Mutating a nanobody against the competence transcription factor ComK

Target, ComK from Bacillota: MVKEDERMYHACLSTHNYLNEMCLMNGFSLKGRQEAFIYQMKTKKFIPVVVNISKQEVYFPTKSKKAHDCIWINYANIQNVMYYHSYCRISFKDGTFLDCDHPKRIRNSMHLIFRFLNKNTPF

Starting nanobody: EVQLVESGGGLVQTGGSLRLSCTASGSLSSIDNIGWYRQVPGTQYELVAGIMSTGAKLYEDSVKGRFTISRDNAKNTLYLQMNSLKPEDTGMYYCAGFRSSSGRSSWGQGTQVTVSS

Modelled complex:
Amino acid sequence: MVKEDERMYHACLSTHNYLNEMCLMNGFSLKGRQEAFIYQMKTKKFIPVVVNISKQEVYFPTKSKKAHDCIWINYANIQNVMYYHSYCRISFKDGTFLDCDHPKRIRNSMHLIFRFLNKNTPF
Amino acid sequence: EVQLVESGGGLVQTGGSLRLSCTASGSLSSIDNIGWYRQVPGTQYELVAGIMSTGAKLYEDSVKGRFTISRDNAKNTLYLQMNSLKPEDTGMYYCAGFRSSSGRSSWGQGTQVTVSS
Repeated sequence: MVKEDERMYHACLSTHNYLNEMCLMNGFSLKGRQEAFIYQMKTKKFIPVVVNISKQEVYFPTKSKKAHDCIWINYANIQNVMYYHSYCRISFKDGTFLDCDHPKRIRNSMHLIFRFLNKNTPF
Repeated sequence: EVQLVESGGGLVQTGGSLRLSCTASGSLSSIDNIGWYRQVPGTQYELVAGIMSTGAKLYEDSVKGRFTISRDNAKNTLYLQMNSLKPEDTGMYYCAGFRSSSGRSSWGQGTQVTVSS
């Protein structure tokens, strides 16, 4: 499931295929993008998918990509994240929001992507 | 090209305060993802605090509650207010920003912060 706007995508394609199509439209494969991200950022879990750097279109998972209730979030659509003890609220630019039970996981992903964008890494 | 220049570093005792400034040569509003990084020479850069293009703020866990990031687009300046400083805050502090128009980032040359016990 992928959060693009106020709709949650249950696309005809699997989440993997959807993200891979987005990468291919930008000139690279999902696998290639993730391998490069791992190499550059030295991270091995919850790997973001970089679709378009100049638009800050970087997708990250709310939990294990194998979990059926995993939601992939586009960093470019995030307005703000409010962190509480047991959850966080991710507010999107379209006025919608998601509540996630893993506030530290979400914070770590936000920081990881912020650092990646400032690393000035060409793909 | 936007140039970033840091200032406000110095020597301060534990418990003291410093305010860092980062001035942009172009419009600061053209920078979408701007923040402060720190490094002890020979180590990796650590994100201290950042501001997303939306205004949302990010803080490294060890500085939350002590440091405050802010930006003033009219003055083309990013600030880091550092309170309750500790010796582990010692390092070279860099301002860095990502520009969506180019897909590239710019880094300043750094300002030294030294916290003595």

The site is largely helical. Binder Leu47, Met52 and Leu58 cover a patch around target Met110, His111 and Phe114, while binder Tyr37, Ser105 and Trp107 gather around target Asn118. Binder CDR2 also reaches a strand at target Gln79 and Asn80. Numbering is sequential along each chain and follows no antibody scheme. All structures here are models, and the binding outcomes drawn from them are predictions, not measurements.

Round 1 mutates the starting design's asparagine 33 to methionine and arginine 104 to threonine. Asn33, in CDR1, hydrogen bonds to target Tyr75 and packs against Phe114; Arg104, in CDR3, has no steady contact. The result is a large predicted loss, with no reliable binding pose. Losing the amide may matter, though the two mutations cannot be separated.

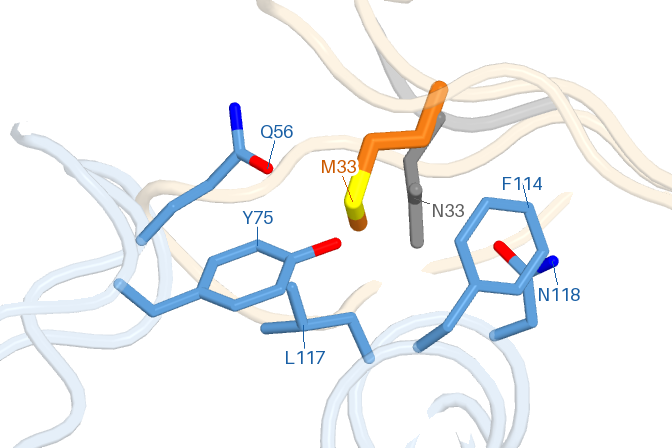
Asparagine 33 to methionine, overlaid on the earlier pose near target Tyr75 and Phe114, with the old side chain gray, the new one orange and target residues blue. Each close-up shows one of several predicted models, with close polar atoms joined by dashes; only those that persist from model to model count as bonds in the text.

Round 2 changes serine 105 to tryptophan. This CDR3 serine lies against target Asn118 and hydrogen bonds to its backbone. The mutation is expected to reduce affinity sharply, and the model finds no convincing complex. An indole probably cannot take over the close fit of a small hydroxyl.

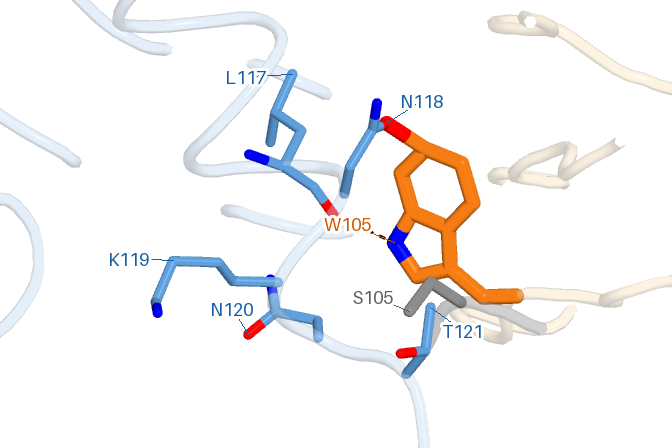
Serine 105 to tryptophan beside target Asn118 and Lys119.

Round 3 takes glycine 50 to phenylalanine in CDR2, where the glycine only grazes target Phe114. A large loss is predicted, and the pose becomes uncertain. Having no side chain may be what leaves room for the target's ring.

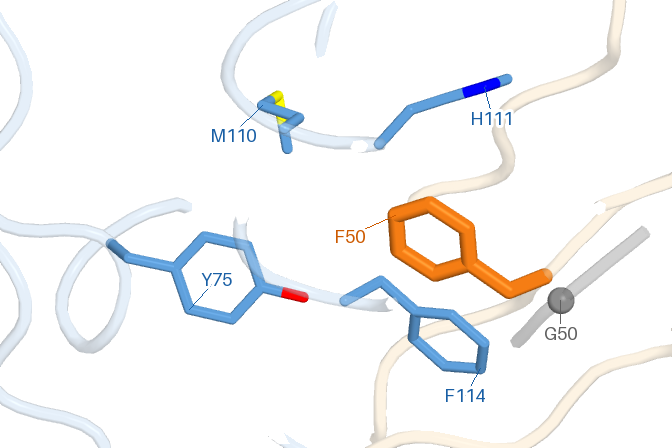
Glycine 50 to phenylalanine near target Met110 and Phe114.

Round 4 pairs glycine 35 to lysine with threonine 54 to valine. Gly35, in CDR1, brushes target Phe114; Thr54, in CDR2, packs on target Gln79 and hydrogen bonds with it. Predicted affinity falls steeply, without a dependable pose. Valine lacks the hydroxyl and lysine brings bulk and charge near an aromatic ring, so either could be responsible.

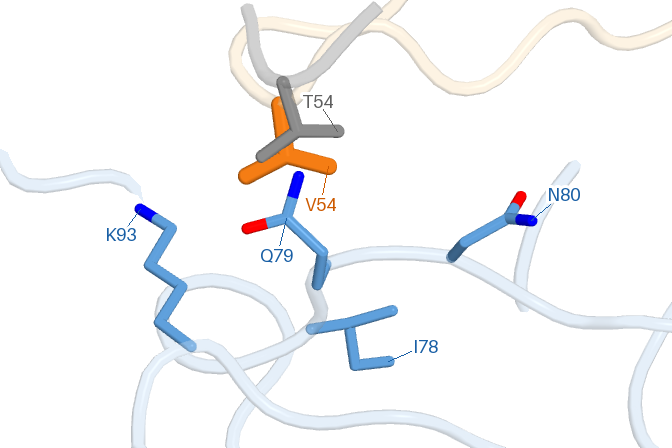
Threonine 54 to valine, overlaid on the earlier pose near target Gln79 and Asn80.

Round 5 changes isoleucine 34 to methionine and glycine 50 to asparagine, both at the fringe of target Phe114. The pair is expected to reduce affinity greatly, and no clear pose emerges. Crowding at binder position 50 would fit round 3, although the methionine may contribute.

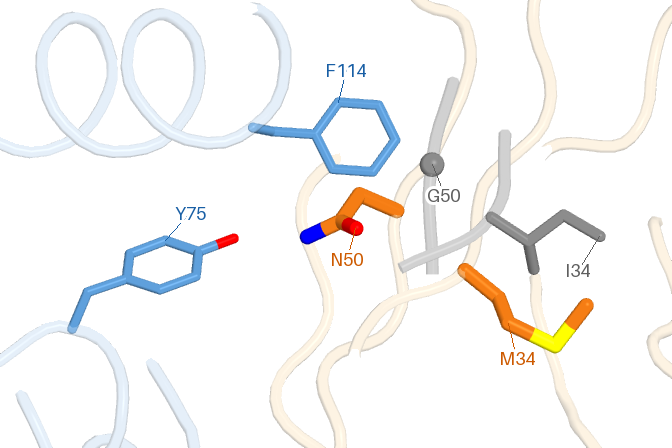
Glycine 50 to asparagine and isoleucine 34 to methionine near target Tyr75 and Phe114.

Round 6 combines leucine 58 to glutamate with phenylalanine 98 to leucine. Leu58, in CDR2, rests on target Met110, His111 and Phe114; Phe98, in CDR3, rests on target Ile53, Gln56 and Leu117, and its backbone hydrogen bonds to Asn118. The predicted loss is large, with no trustworthy pose. Both patches plausibly suffer, one receiving a charge and the other losing a ring.

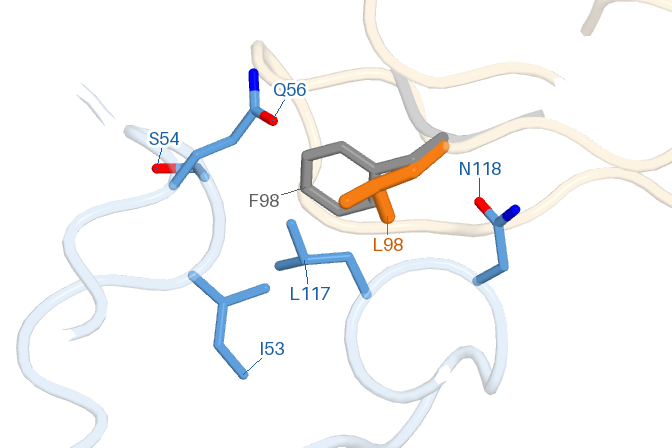
Phenylalanine 98 to leucine, overlaid on the earlier pose near target Ile53, Gln56 and Leu117.

Round 7 changes serine 105 to threonine, at the hydrogen bond to the backbone of target Asn118. This is expected to reduce affinity substantially and leaves the pose unresolved. Since the hydroxyl survives, the position seems too tight for even an added methyl.

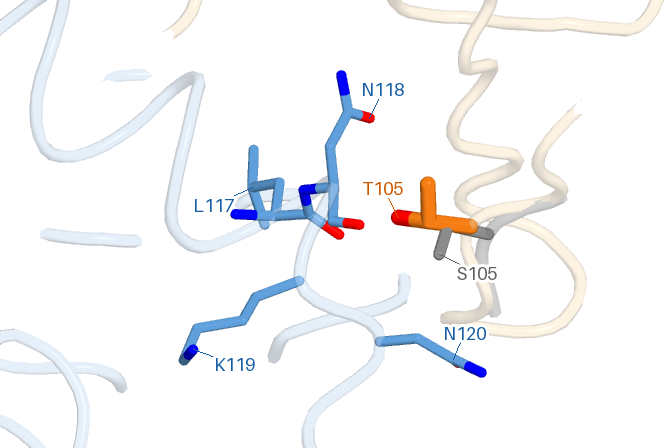
Serine 105 to threonine, overlaid on the earlier pose near target Asn118.

Round 8 makes isoleucine 34 to leucine and leucine 58 to valine. The first residue skims target Phe114, and the second spans Met110, His111 and Phe114. The outcome is a predicted loss. Leu34 still skims the ring, but Val58 packs only on His111, and binder Met52 leaves Met110. New contacts from binder Leu47 and Glu60 to His111 apparently do not make up for the thinner hydrophobic cover.

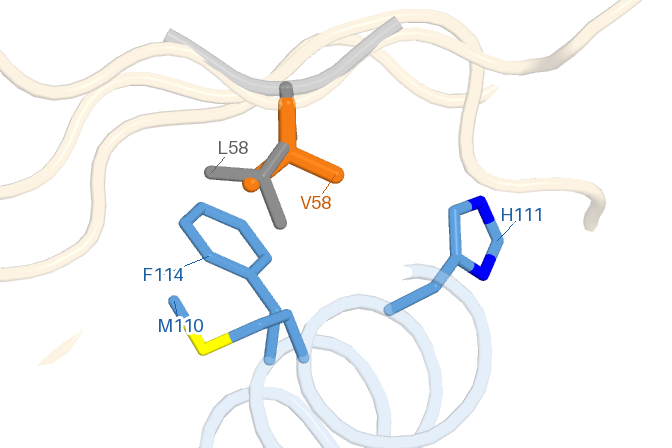
Leucine 58 to valine near target Met110, His111 and Phe114.

Round 9 mutates alanine 96 to histidine and glycine 97 to threonine, CDR3 neighbors in faint contact with target Asn118. Together they bring a large predicted loss. His96 packs on Asn118, while Thr97 makes no steady contact. Hydrogen bonds appear to target His111 and Ser54, but binder Tyr37 stops packing on Asn118 and Phe98 leaves target Ile53 and Gln56. The added bulk may displace the loop.

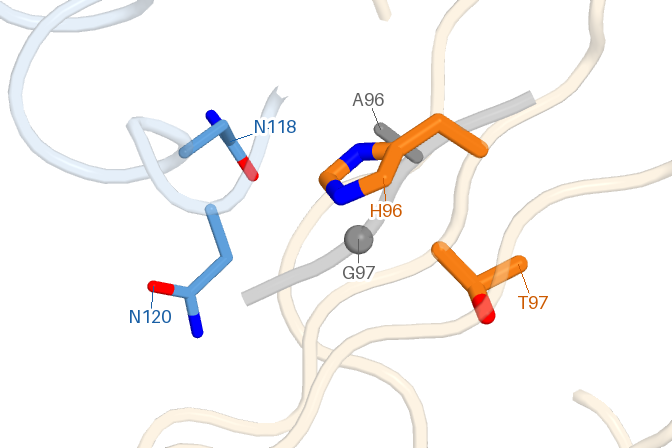
Alanine 96 to histidine and glycine 97 to threonine near target Asn118 and Asn120.

Round 10 tries methionine 52 to tryptophan with alanine 96 to threonine. Met52, in CDR2, packs on target Tyr75, Ile78 and Met110; Ala96 just reaches target Asn118. The pair is expected to reduce affinity. Trp52 hydrogen bonds to Tyr75 and packs on Met110, His111 and Phe114, Thr96 hydrogen bonds to Asn118, and the framework gains contacts with target Arg115 and Lys119. However, binder Thr54 and Ala56 lose contacts with target Gln79 and Asn80, suggesting that the gains come at the cost of holding the strand.

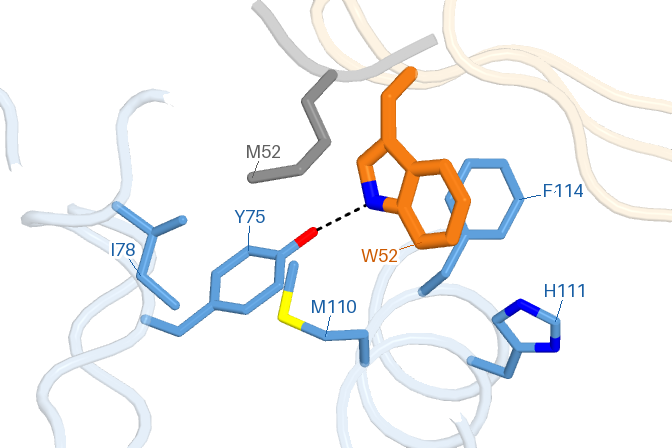
Methionine 52 to tryptophan near target Tyr75, Met110, His111 and Phe114.

Round 11 changes glycine 50 to alanine and isoleucine 51 to valine, both marginal neighbors of target Phe114. A large loss is predicted, and the complex cannot be placed with confidence. Even a methyl at position 50 may be too much, though the valine's share is unknown.

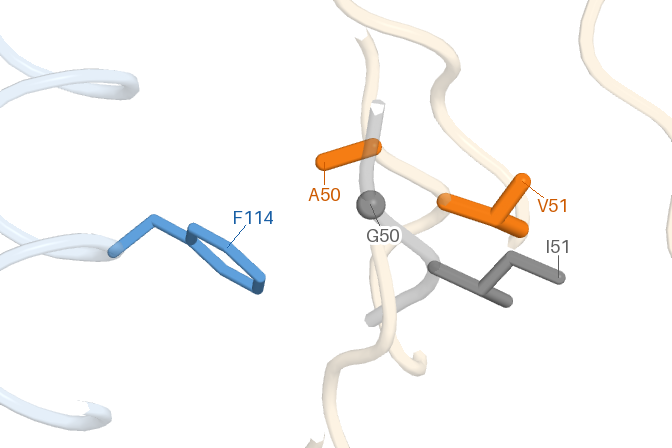
Glycine 50 to alanine and isoleucine 51 to valine near target Phe114.

Round 12 introduces serine 53 to aspartate and threonine 54 to aspartate in CDR2. Ser53 has no lasting contact, while Thr54 bonds to target Gln79. Modeled affinity drops heavily, with no settled pose. Aspartate, like valine, cannot replace threonine's hydroxyl as a donor, and the adjacent charges may add a penalty.

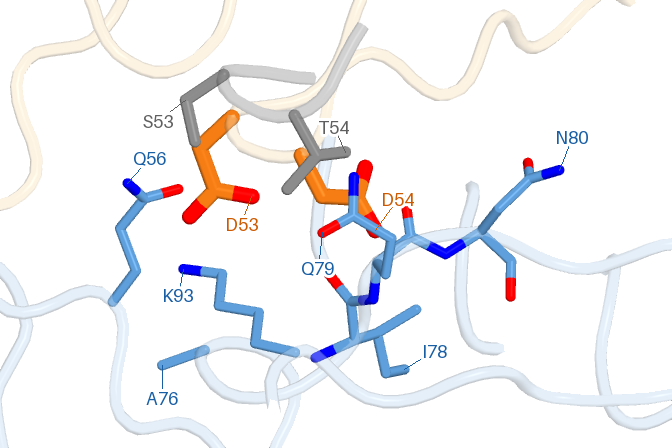
Serine 53 and threonine 54 to aspartate, overlaid on the earlier pose near target Gln56, Gln79 and Lys93.

Round 13 mutates asparagine 33 to serine and tyrosine 59 to valine. Asn33 contacts target Tyr75 and Phe114; Tyr59, in CDR2, lightly touches target His111. This is a large predicted loss, without a credible pose. Serine may be too short to reach Tyr75, but its effect is not isolated.

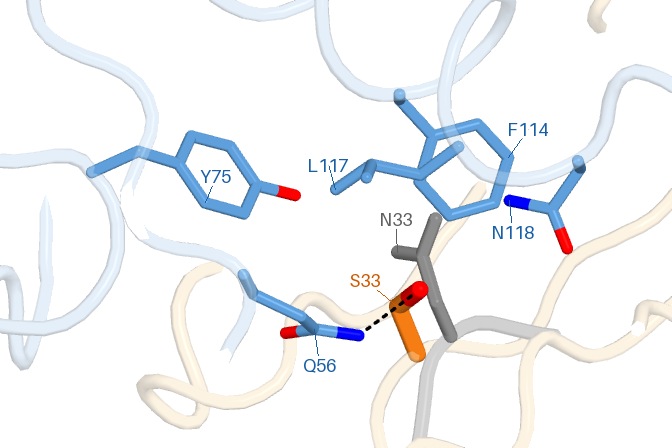
Asparagine 33 to serine near target Tyr75 and Phe114.

Round 14 joins threonine 54 to valine with serine 105 to asparagine, replacing hydroxyls that bond to the backbone at target Gln79 and Asn118, respectively. The mutations are expected to reduce affinity severely, and the pose is lost. Disrupting either backbone bond could explain it.

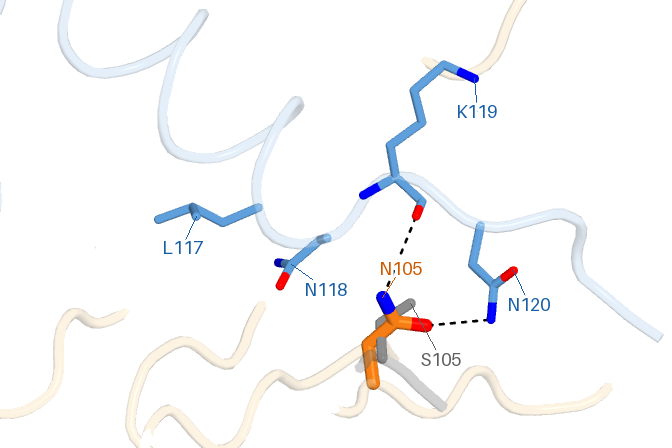
Serine 105 to asparagine near target Asn118 and Lys119.

Round 15 changes leucine 58 to aspartate, over target Met110, His111 and Phe114. The predicted loss is large, with no reliable pose. Taken with glutamate and valine, this suggests the patch needs a nonpolar side chain with leucine's reach. The starting design is still the running best.

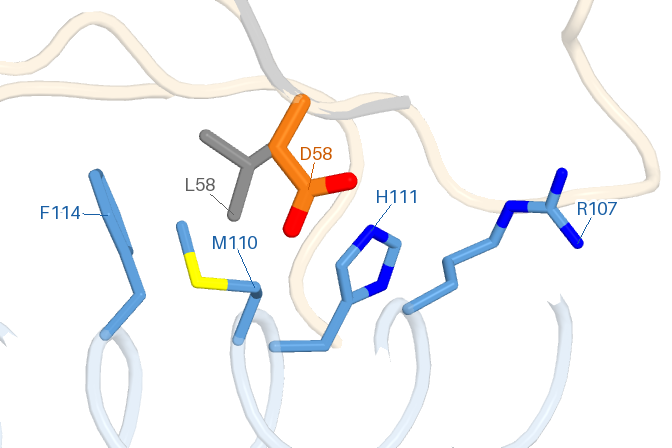
Leucine 58 to aspartate, overlaid on the earlier pose near target Met110, His111 and Phe114.

Round 16 takes asparagine 33 to glutamine, where the asparagine bonds to target Tyr75 and packs on Phe114. The mutation is expected to enhance affinity and is carried into the running best. Gln33 keeps those contacts and adds hydrogen bonds to target Asn118 and the Phe114 backbone. Binder Ala96 and Ser100 also gain backbone-mediated bonds to target Asn118 and Ser54, respectively. The extra methylene probably lets the amide bridge groups that nonpolar methionine and short serine cannot.

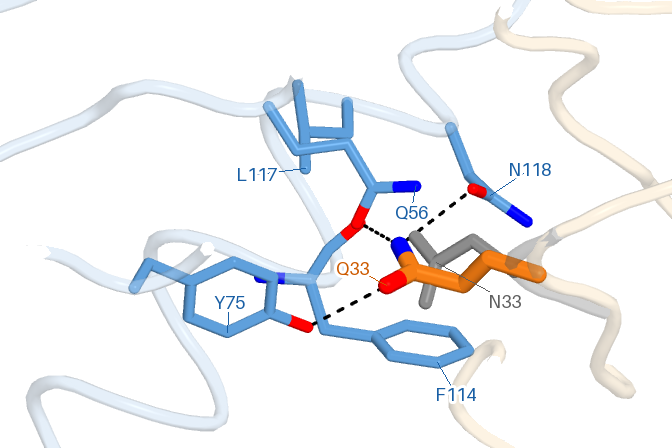
Asparagine 33 to glutamine near target Tyr75, Phe114 and Asn118.

Round 17 adds tyrosine 59 to aspartate and serine 101 to alanine. Tyr59 grazes target His111, and Ser101, in CDR3, has no steady contact. The result is a predicted gain, and both mutations are kept. Asp59 forms a salt bridge with target Arg107 and both packs on and hydrogen bonds to His111, while Ala101 still makes no steady contact. Binder Ser53 gains a bond to target Gln56, though Met52 stops packing on Tyr75 and Phe114, and binder Asp61 gives up its salt bridge to Arg107. The well-placed carboxylate, which valine could not supply, is the likelier cause, but it is not tested alone.

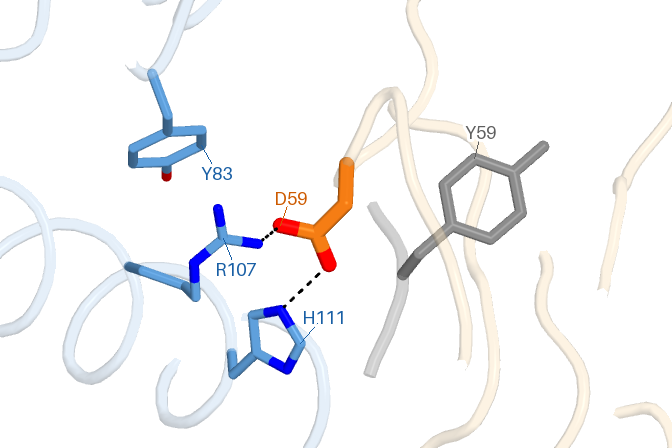
Tyrosine 59 to aspartate near target Arg107 and His111, with the old binder overlaid on the new pose.

The overall best design carries Gln33, Asp59 and Ala101, with a confidently modeled interface and a large predicted gain over the start.

Final nanobody: EVQLVESGGGLVQTGGSLRLSCTASGSLSSIDQIGWYRQVPGTQYELVAGIMSTGAKLDEDSVKGRFTISRDNAKNTLYLQMNSLKPEDTGMYYCAGFRSASGRSSWGQGTQVTVSS

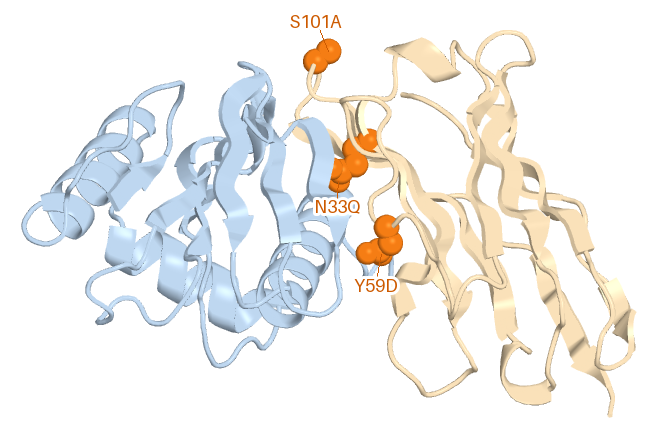
The final complex, with the target pale blue, the binder pale orange and the side chains changed from the start as orange spheres.

The predictions favor a binder that covers target Met110, His111 and Phe114 with fitted nonpolar side chains, notably Leu58, and surrounds that patch with polar contacts. A long amide at binder position 33 links target Tyr75, Phe114 and Asn118, and serine at 105 suits the Asn118 backbone. With less certainty, since they change only in pairs, the models favor aspartate at 59 facing target Arg107 and His111, threonine at 54 against Gln79, methionine at 52 on Met110, and phenylalanine at 98 over Ile53 and Leu117.

They disfavor a side chain at binder position 50, anything larger than serine at 105, and probably added bulk at 35, 96 and 97. An acid appears welcome at 59, where it meets the target's arginine, but should be avoided next door at 58, where it meets the hydrophobic patch.